Student: The target is parvalbumin, a calcium-binding protein of jawed vertebrates. Its site spans an acidic loop, the adjoining helix and part of the N-terminus.

Target: MAITDFLAASDITSAINACQAKDSFSPKTFFATVGLSKKSPPEIEKVFRILDQDKSGFIEQDELQLFLQNFSKGARTLTAAETRAFMMAGDMDGDGKIGWEEFSNLVNSS

Starting minibinder: QHLSPEEQVDVLENNVMILKRLNQMAHERIEELKKEGGKDAEREIAILRVRIARARRIIAELMYRIRLLRQYIKENQ

This is the structural model for those sequences.
């Protein structure tokens, strides 16, 4: 299962380029630019399953640090500040990880 | 959109790379926790070891799939 099955390569390139500077990453802006916020719930769930690399059922902080590398091989790691902000934006119940419902809400929030 | 066998290999290799990076990060975190000690550190170490073992099994499965795909590509040149 590849992200490029339903996200355009040009959109991925644009989203990665827009956040190359350290501490410039915003999950809301990234999901909109890469085209994920316009996708159906099943398509968004496929991305969630890709991000959940160790198949725990949740996206954890270390997986968020490598978030951009799921979209582009050479992408940078997120900074500690970016990772913390991403986790805080998604982790609605405060358990330190992002489940499917929290991820879906984060992608669809405007 | 359907991936060519070559593109499928690229995707699987990227997944293996990320899993290996996660395991490296987990090993480094375990070493930090060993220096801290205590019941909370021991609990986190146990969780990290489970995640490392799970990732290793997934890596092994992905590497096997890559090997099969590469053989298919070679046989269909």
């Amino acid at each position: 299962m590849a992200i490029t099955d339903f996200l355009a390569a040009s959109d991925i390139t644009s989203a990665i380029n827009a956040c190359q500077a350290k501490d410039s990453f915003s999950p809301k802006t990234f999901f909109a630019t890469v085209g994920l916020s316009k996708k159906s719930p099943p398509e968004i769930e496929k991305v969630f399953r890709i991000l959940d690399q160790d198949k725990s059922g949740f996206i954890e902080q270390d997986e968020l640090q490598l978030f951009l590398q799921n979209f582009s091989k050479g992408a940078r790691t997120l900074t500690a500040a970016e990772t913390r902000a991403f986790m805080m934006a998604g982790d609605m119940d405060g358990d330190g990880k992002i489940g499917w419902e929290e991820f879906s809400n984060l992608v669809n929030s405007s | 959109q359907h991936l060519s066998p070559e593109e499928q290999v690229d995707v699987l290799e990227n997944n293996v790379m990320i899993l290996k990076r996660l395991n490296q990060m987990a090993h480094e975190r375990i070493e930090e926790l060993k220096k801290e000690g205590g019941k909370d550190a021991e609990r986190e170490i146990a969780i990290l070891r489970v995640r490392i073992a799970r990732a290793r099994r997934i890596i092994a499965e992905l590497m096997y799939r890559i090997r099969l795909l590469r053989q298919y590509i070679k046989e269909n040149q």

Tutor: The site centres on target Gln53 to Lys73, which the binder faces with two helices. Every structure and binding outcome here comes from computation, not experiment.

Student: What does R51M do in binder helix 2?

Tutor: Predicted affinity falls steeply. Arg51 forms salt bridges with target Asp54, Glu60 and Asp62, and with methionine no reliable complex emerges. That acidic cluster probably needs a positive partner.

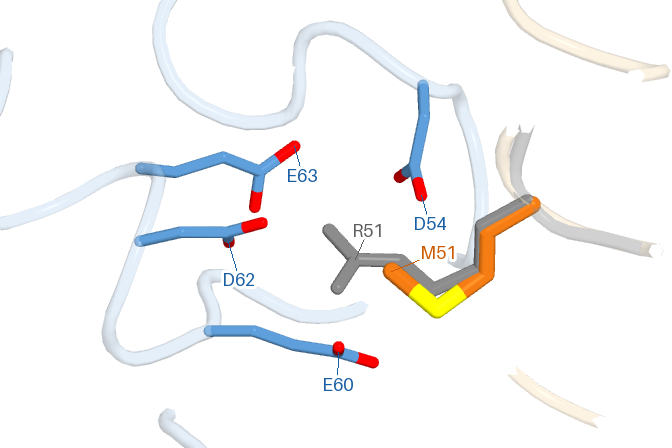
R51M laid onto the earlier pose, with the old side chain gray, the new one orange, and target Asp54, Glu60, Asp62 and Glu63 blue. The close-ups each come from a single predicted structure, whose polar contacts are dashed; the description keeps to bonds found in a majority of the models.

Student: And A26R, in helix 1?

Tutor: Predicted affinity rises, making this variant the incumbent, the best design so far and the base for further edits. Alanine has no steady contact, whereas arginine reaches target Asp54 and Asp62 to form salt bridges. Binder Arg54 also gains hydrogen bonds to the backbone of target Asp54 and Lys55.

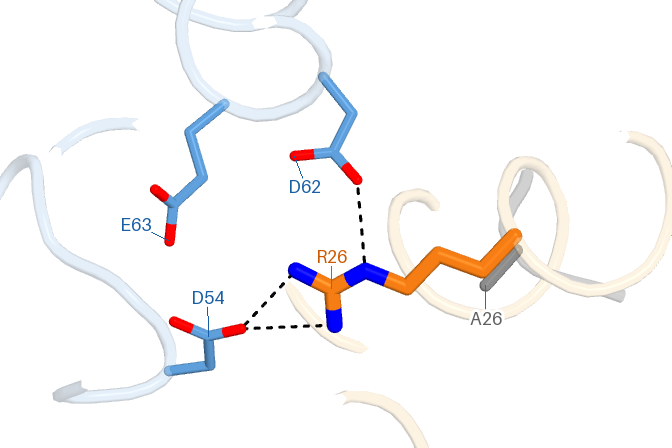
A26R with target Asp54, Asp62 and Glu63.

Student: What about L22Y, a turn earlier?

Tutor: It brings a large fall in predicted affinity. Leu22 nestles among target Gln53, Asp62, Glu63 and Leu66. The tyrosine variant cannot be placed reliably, perhaps because the ring fits that space poorly.

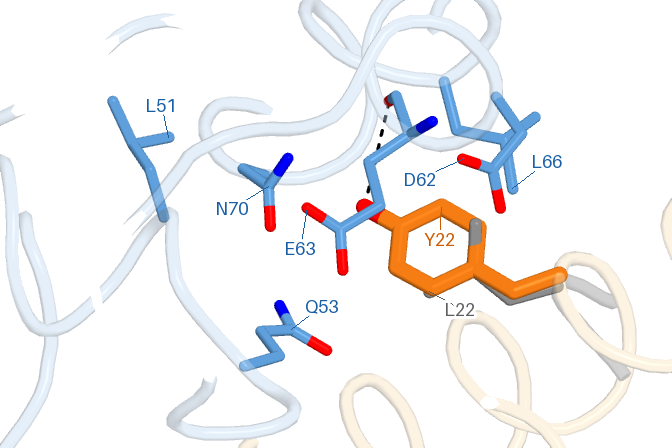
L22Y with target Gln53, Asp62, Glu63 and Leu66.

Student: How does M25V fare on the same helix?

Tutor: Predicted affinity falls sharply. Met25 lies against target Asp62, Gln65 and Leu66, and valine leaves the docking uncertain. A short, branched side chain probably cannot follow that surface as flexible methionine does.

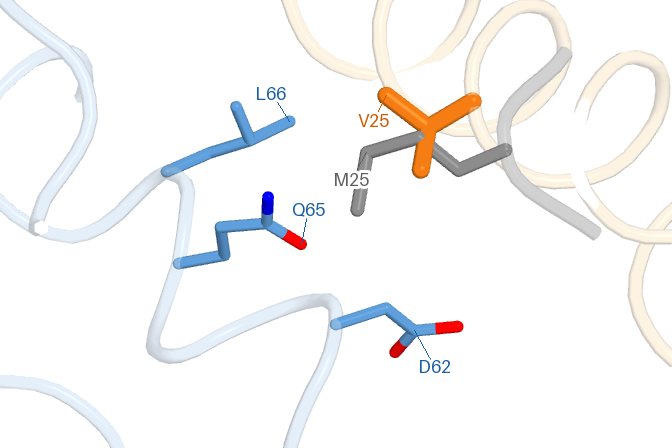
M25V with target Asp62, Gln65 and Leu66.

Student: Suppose N15H, L22A, R51G and I58V come together?

Tutor: Predicted affinity falls far, with no dependable arrangement. The edits remove Arg51's charge, trim Leu22, and shorten Ile58, which rests on target Asp54 and Lys55. Asn15 only grazes target Gln53. No single edit can take the blame.

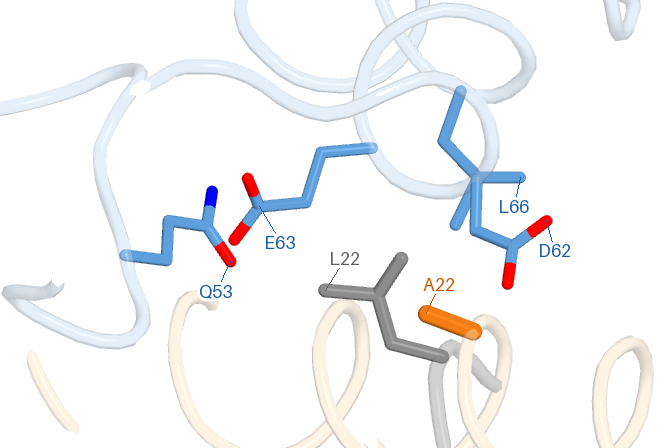
L22A with target Gln53, Asp62, Glu63 and Leu66.

Student: What happens with Q1S, at the binder's tip?

Tutor: There is a rise in predicted affinity, so Ser1 joins Arg26 in the incumbent. Glutamine brushes target Thr4 and Asp5, while the smaller serine settles against Asp5. Such a peripheral contact offers only a tentative explanation.

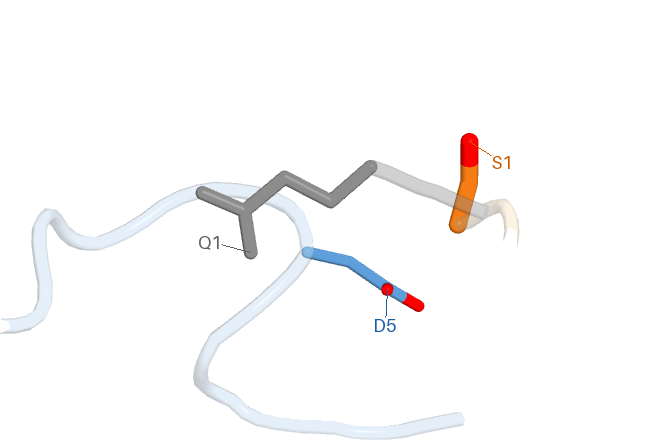
Q1S with target Asp5, the old binder laid onto the new pose.

Student: And I18S, in helix 1?

Tutor: Predicted affinity falls heavily. Ile18 sits against target Gln53, Gln69 and Asn70, and serine yields no trustworthy pose. Even these polar neighbours seem to favor nonpolar bulk against their carbon atoms.

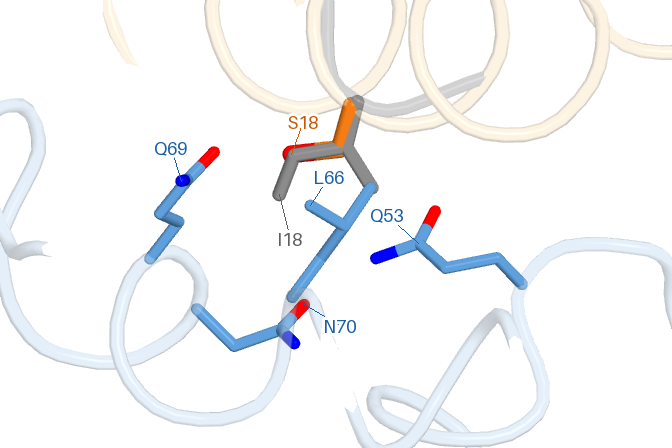
I18S laid onto the earlier pose, with target Gln53, Leu66, Gln69 and Asn70.

Student: How does I18N compare with the incumbent?

Tutor: Again predicted affinity falls steeply, and the placement is unresolved. Asparagine is nearer isoleucine's size, suggesting that the original contacts depend on shape and hydrophobicity too.

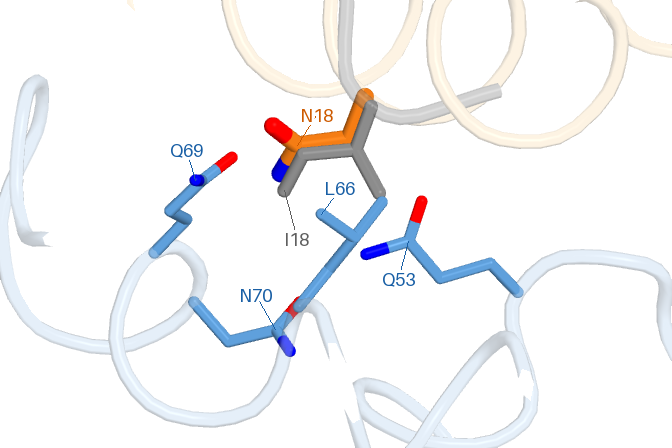
I18N with target Gln53, Leu66, Gln69 and Asn70.

Student: What does R21K do, one turn along?

Tutor: Predicted affinity holds about level, and the incumbent stays. Lysine keeps arginine's hydrogen bond to target Gln69, so arginine itself seems dispensable. Binder Ser1 loses its contact with target Asp5 at no evident cost.

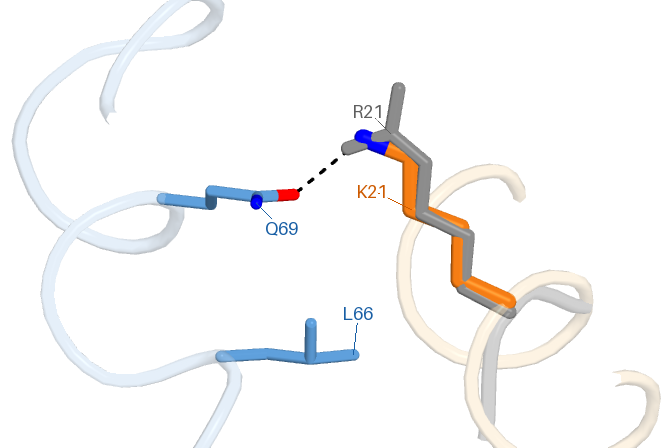
R21K with target Leu66 and Gln69.

Student: What of L3M, V11Y, M25I and R26Y?

Tutor: Together they make predicted affinity fall sharply. Met3 and Tyr11 contact the target's N-terminus, but Ile25 loses target Gln65, and Tyr26 trades salt bridges for a hydrogen bond to target Asp54 and contact with Asp62. Binder Arg51 and Leu19 also lose their hold on Asp54. Weaker charge pairing and packing plausibly both contribute.

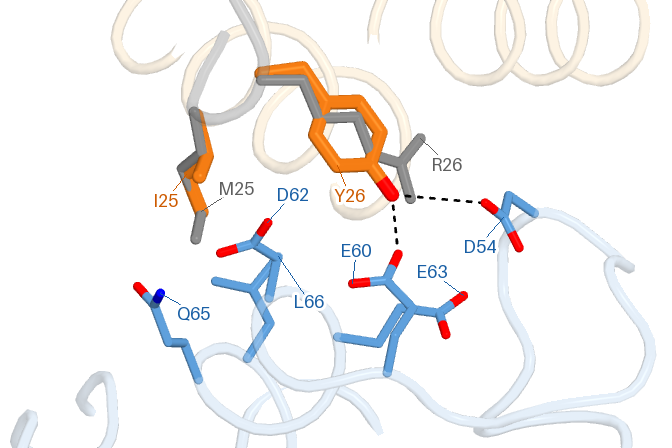
M25I and R26Y with target Asp54, Asp62, Gln65 and Leu66.

Student: And R26S alone?

Tutor: Predicted affinity falls, though less drastically. Serine scarcely reaches target Asp62, and the salt bridges to it and Asp54 vanish, supporting the case for a long, positive side chain here.

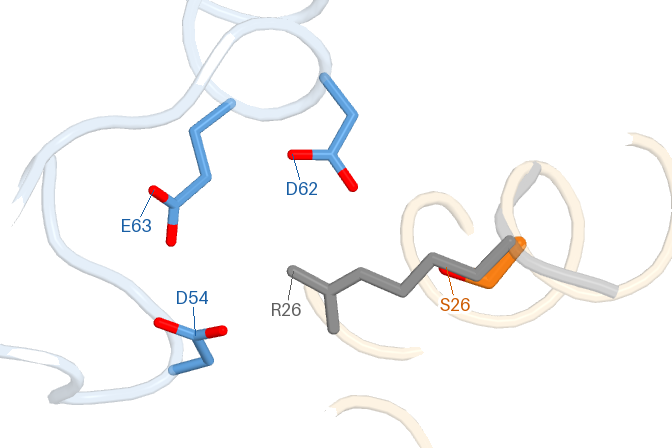
R26S with target Asp54, Asp62 and Glu63.

Student: How about S1N, R21L, R51G and A55E?

Tutor: A large fall in predicted affinity follows, without a credible complex. Leucine cannot keep Arg21's hydrogen bond, glycine removes Arg51's salt bridges, and binder Glu55 puts negative charge near target Asp54. Repulsion is plausible, but these effects and the change at the tip cannot be separated.

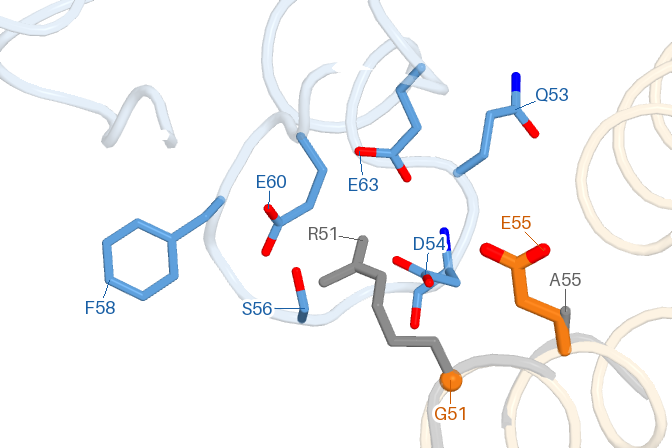
R51G and A55E laid onto the earlier pose, with target Gln53, Asp54, Glu60 and Glu63.

Student: What comes of R21Q, Q24R, H27R and I47H?

Tutor: Predicted affinity rises, and the incumbent takes all four. Gln21 leans on target Leu66 instead of bonding to Gln69, and binder Ile18 also gains Leu66. In helix 2, His47 hydrogen-bonds to target Glu60, where isoleucine has no steady contact. Arg24 and Arg27, like their predecessors, have no lasting partner, though their charge may suit the acidic site. Which edit matters most is unknown.

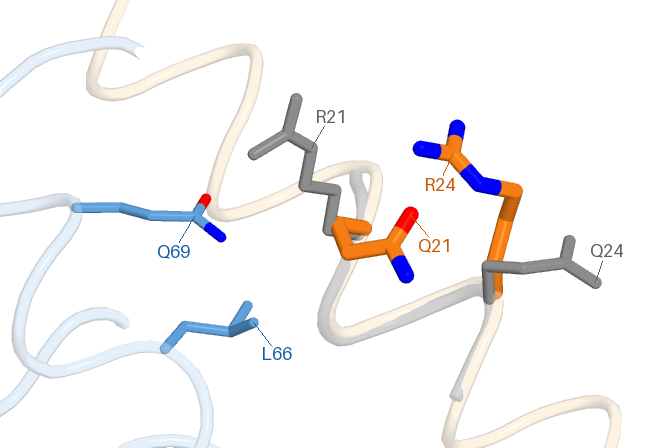
R21Q and Q24R with target Leu66 and Gln69.

Student: And N15R, L22M, I52V and E61K?

Tutor: Predicted affinity falls far, and the binder has no convincing placement. Binder Ile52 and Glu61 lack steady contacts and Asn15 is marginal, so replacing the closely surrounded Leu22 is a likely cause, though not an isolated one.

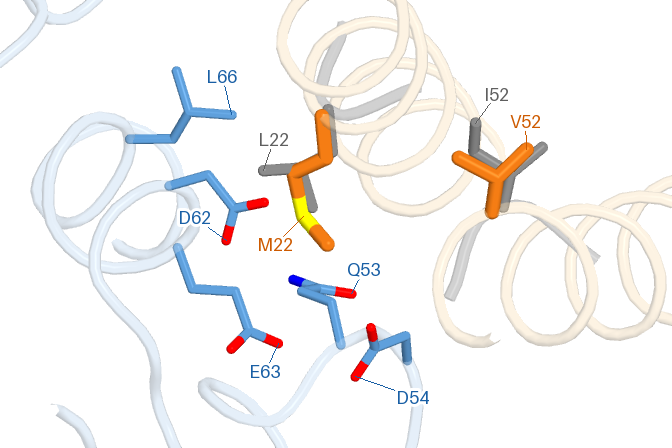
L22M and I52V with target Gln53, Asp54, Asp62, Glu63 and Leu66.

Student: What about S1R, H2N, I18A and L19T?

Tutor: The fall in predicted affinity is large, and the pose is uncertain. Ser1 and His2 only skim target Asp5, while Ile18 and Leu19 both press against target Gln53. Losing their nonpolar bulk may be responsible, consistent with the other Ile18 variants.

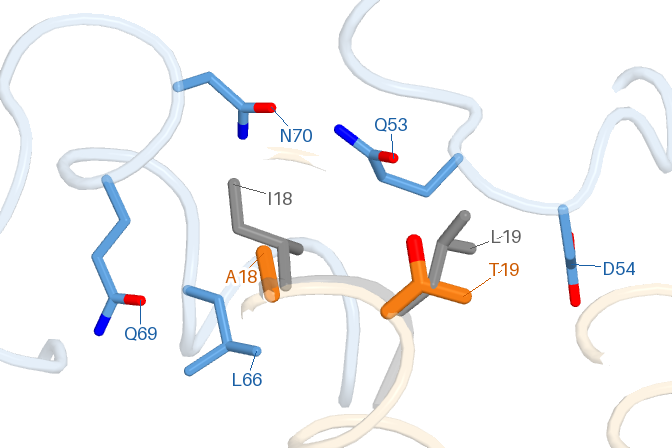
I18A and L19T laid onto the earlier pose, with target Gln53, Leu66, Gln69 and Asn70.

Student: How does R51Y fare?

Tutor: Predicted affinity falls steeply. The incumbent's Arg51 pairs with target Asp54, Glu60, Asp62 and Glu63. Tyrosine touches and hydrogen-bonds to Glu60 only, and binder His47 loses its own bond there. A neutral donor apparently cannot replace the charge.

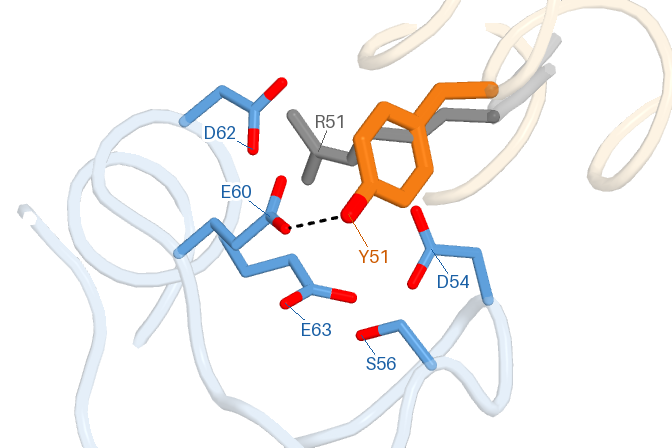
R51Y with target Asp54, Glu60, Asp62 and Glu63.

Student: And L22V?

Tutor: Here predicted affinity falls sharply. Valine keeps target Asp62 and Glu63 but loses Gln53 and Leu66, while binder Leu19 gains target Asp54. Since both valine and tyrosine fare poorly, leucine's particular size and shape seem to matter.

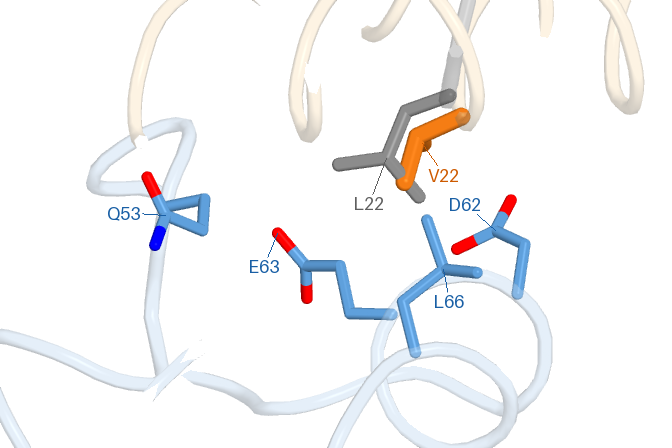
L22V with target Gln53, Asp62, Glu63 and Leu66.

Student: Which design is best overall?

Tutor: The incumbent carrying Q1S, R21Q, Q24R, A26R, H27R and I47H. Its predicted affinity is far above the start's, and its interface is modelled with confidence.

Final sequence: SHLSPEEQVDVLENNVMILKQLNRMRRERIEELKKEGGKDAEREIAHLRVRIARARRIIAELMYRIRLLRQYIKENQ

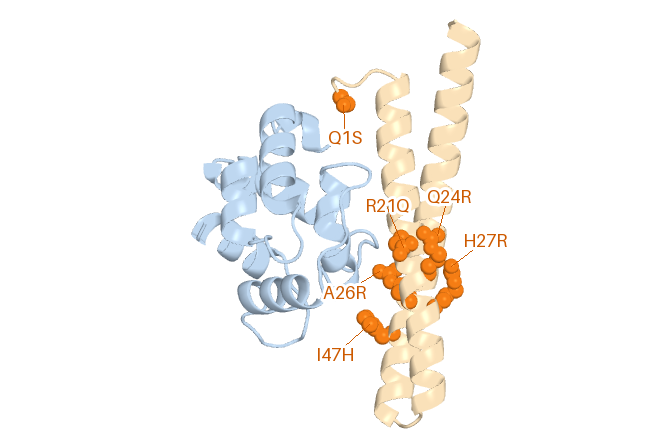
The final complex, with the target pale blue, the binder pale orange and side chains that differ from the start as orange spheres.

Student: So what does this target want from a binder?

Tutor: The predictions favor positive charge beside closely fitted nonpolar side chains. Binder Arg26 and Arg51 meet the target's cluster of Asp54, Glu60, Asp62 and Glu63. Binder Ile18, Leu22 and Met25 cover the surface around target Leu66, with Leu19 and Ile58 against the target's loop. His47 and Gln21 belong to a favorable combination, and position 21 tolerates some polar alternatives. The predictions argue against neutral residues at binder positions 26 and 51, small or polar ones at 18, larger or smaller replacements at 22, and branching near the backbone at 25.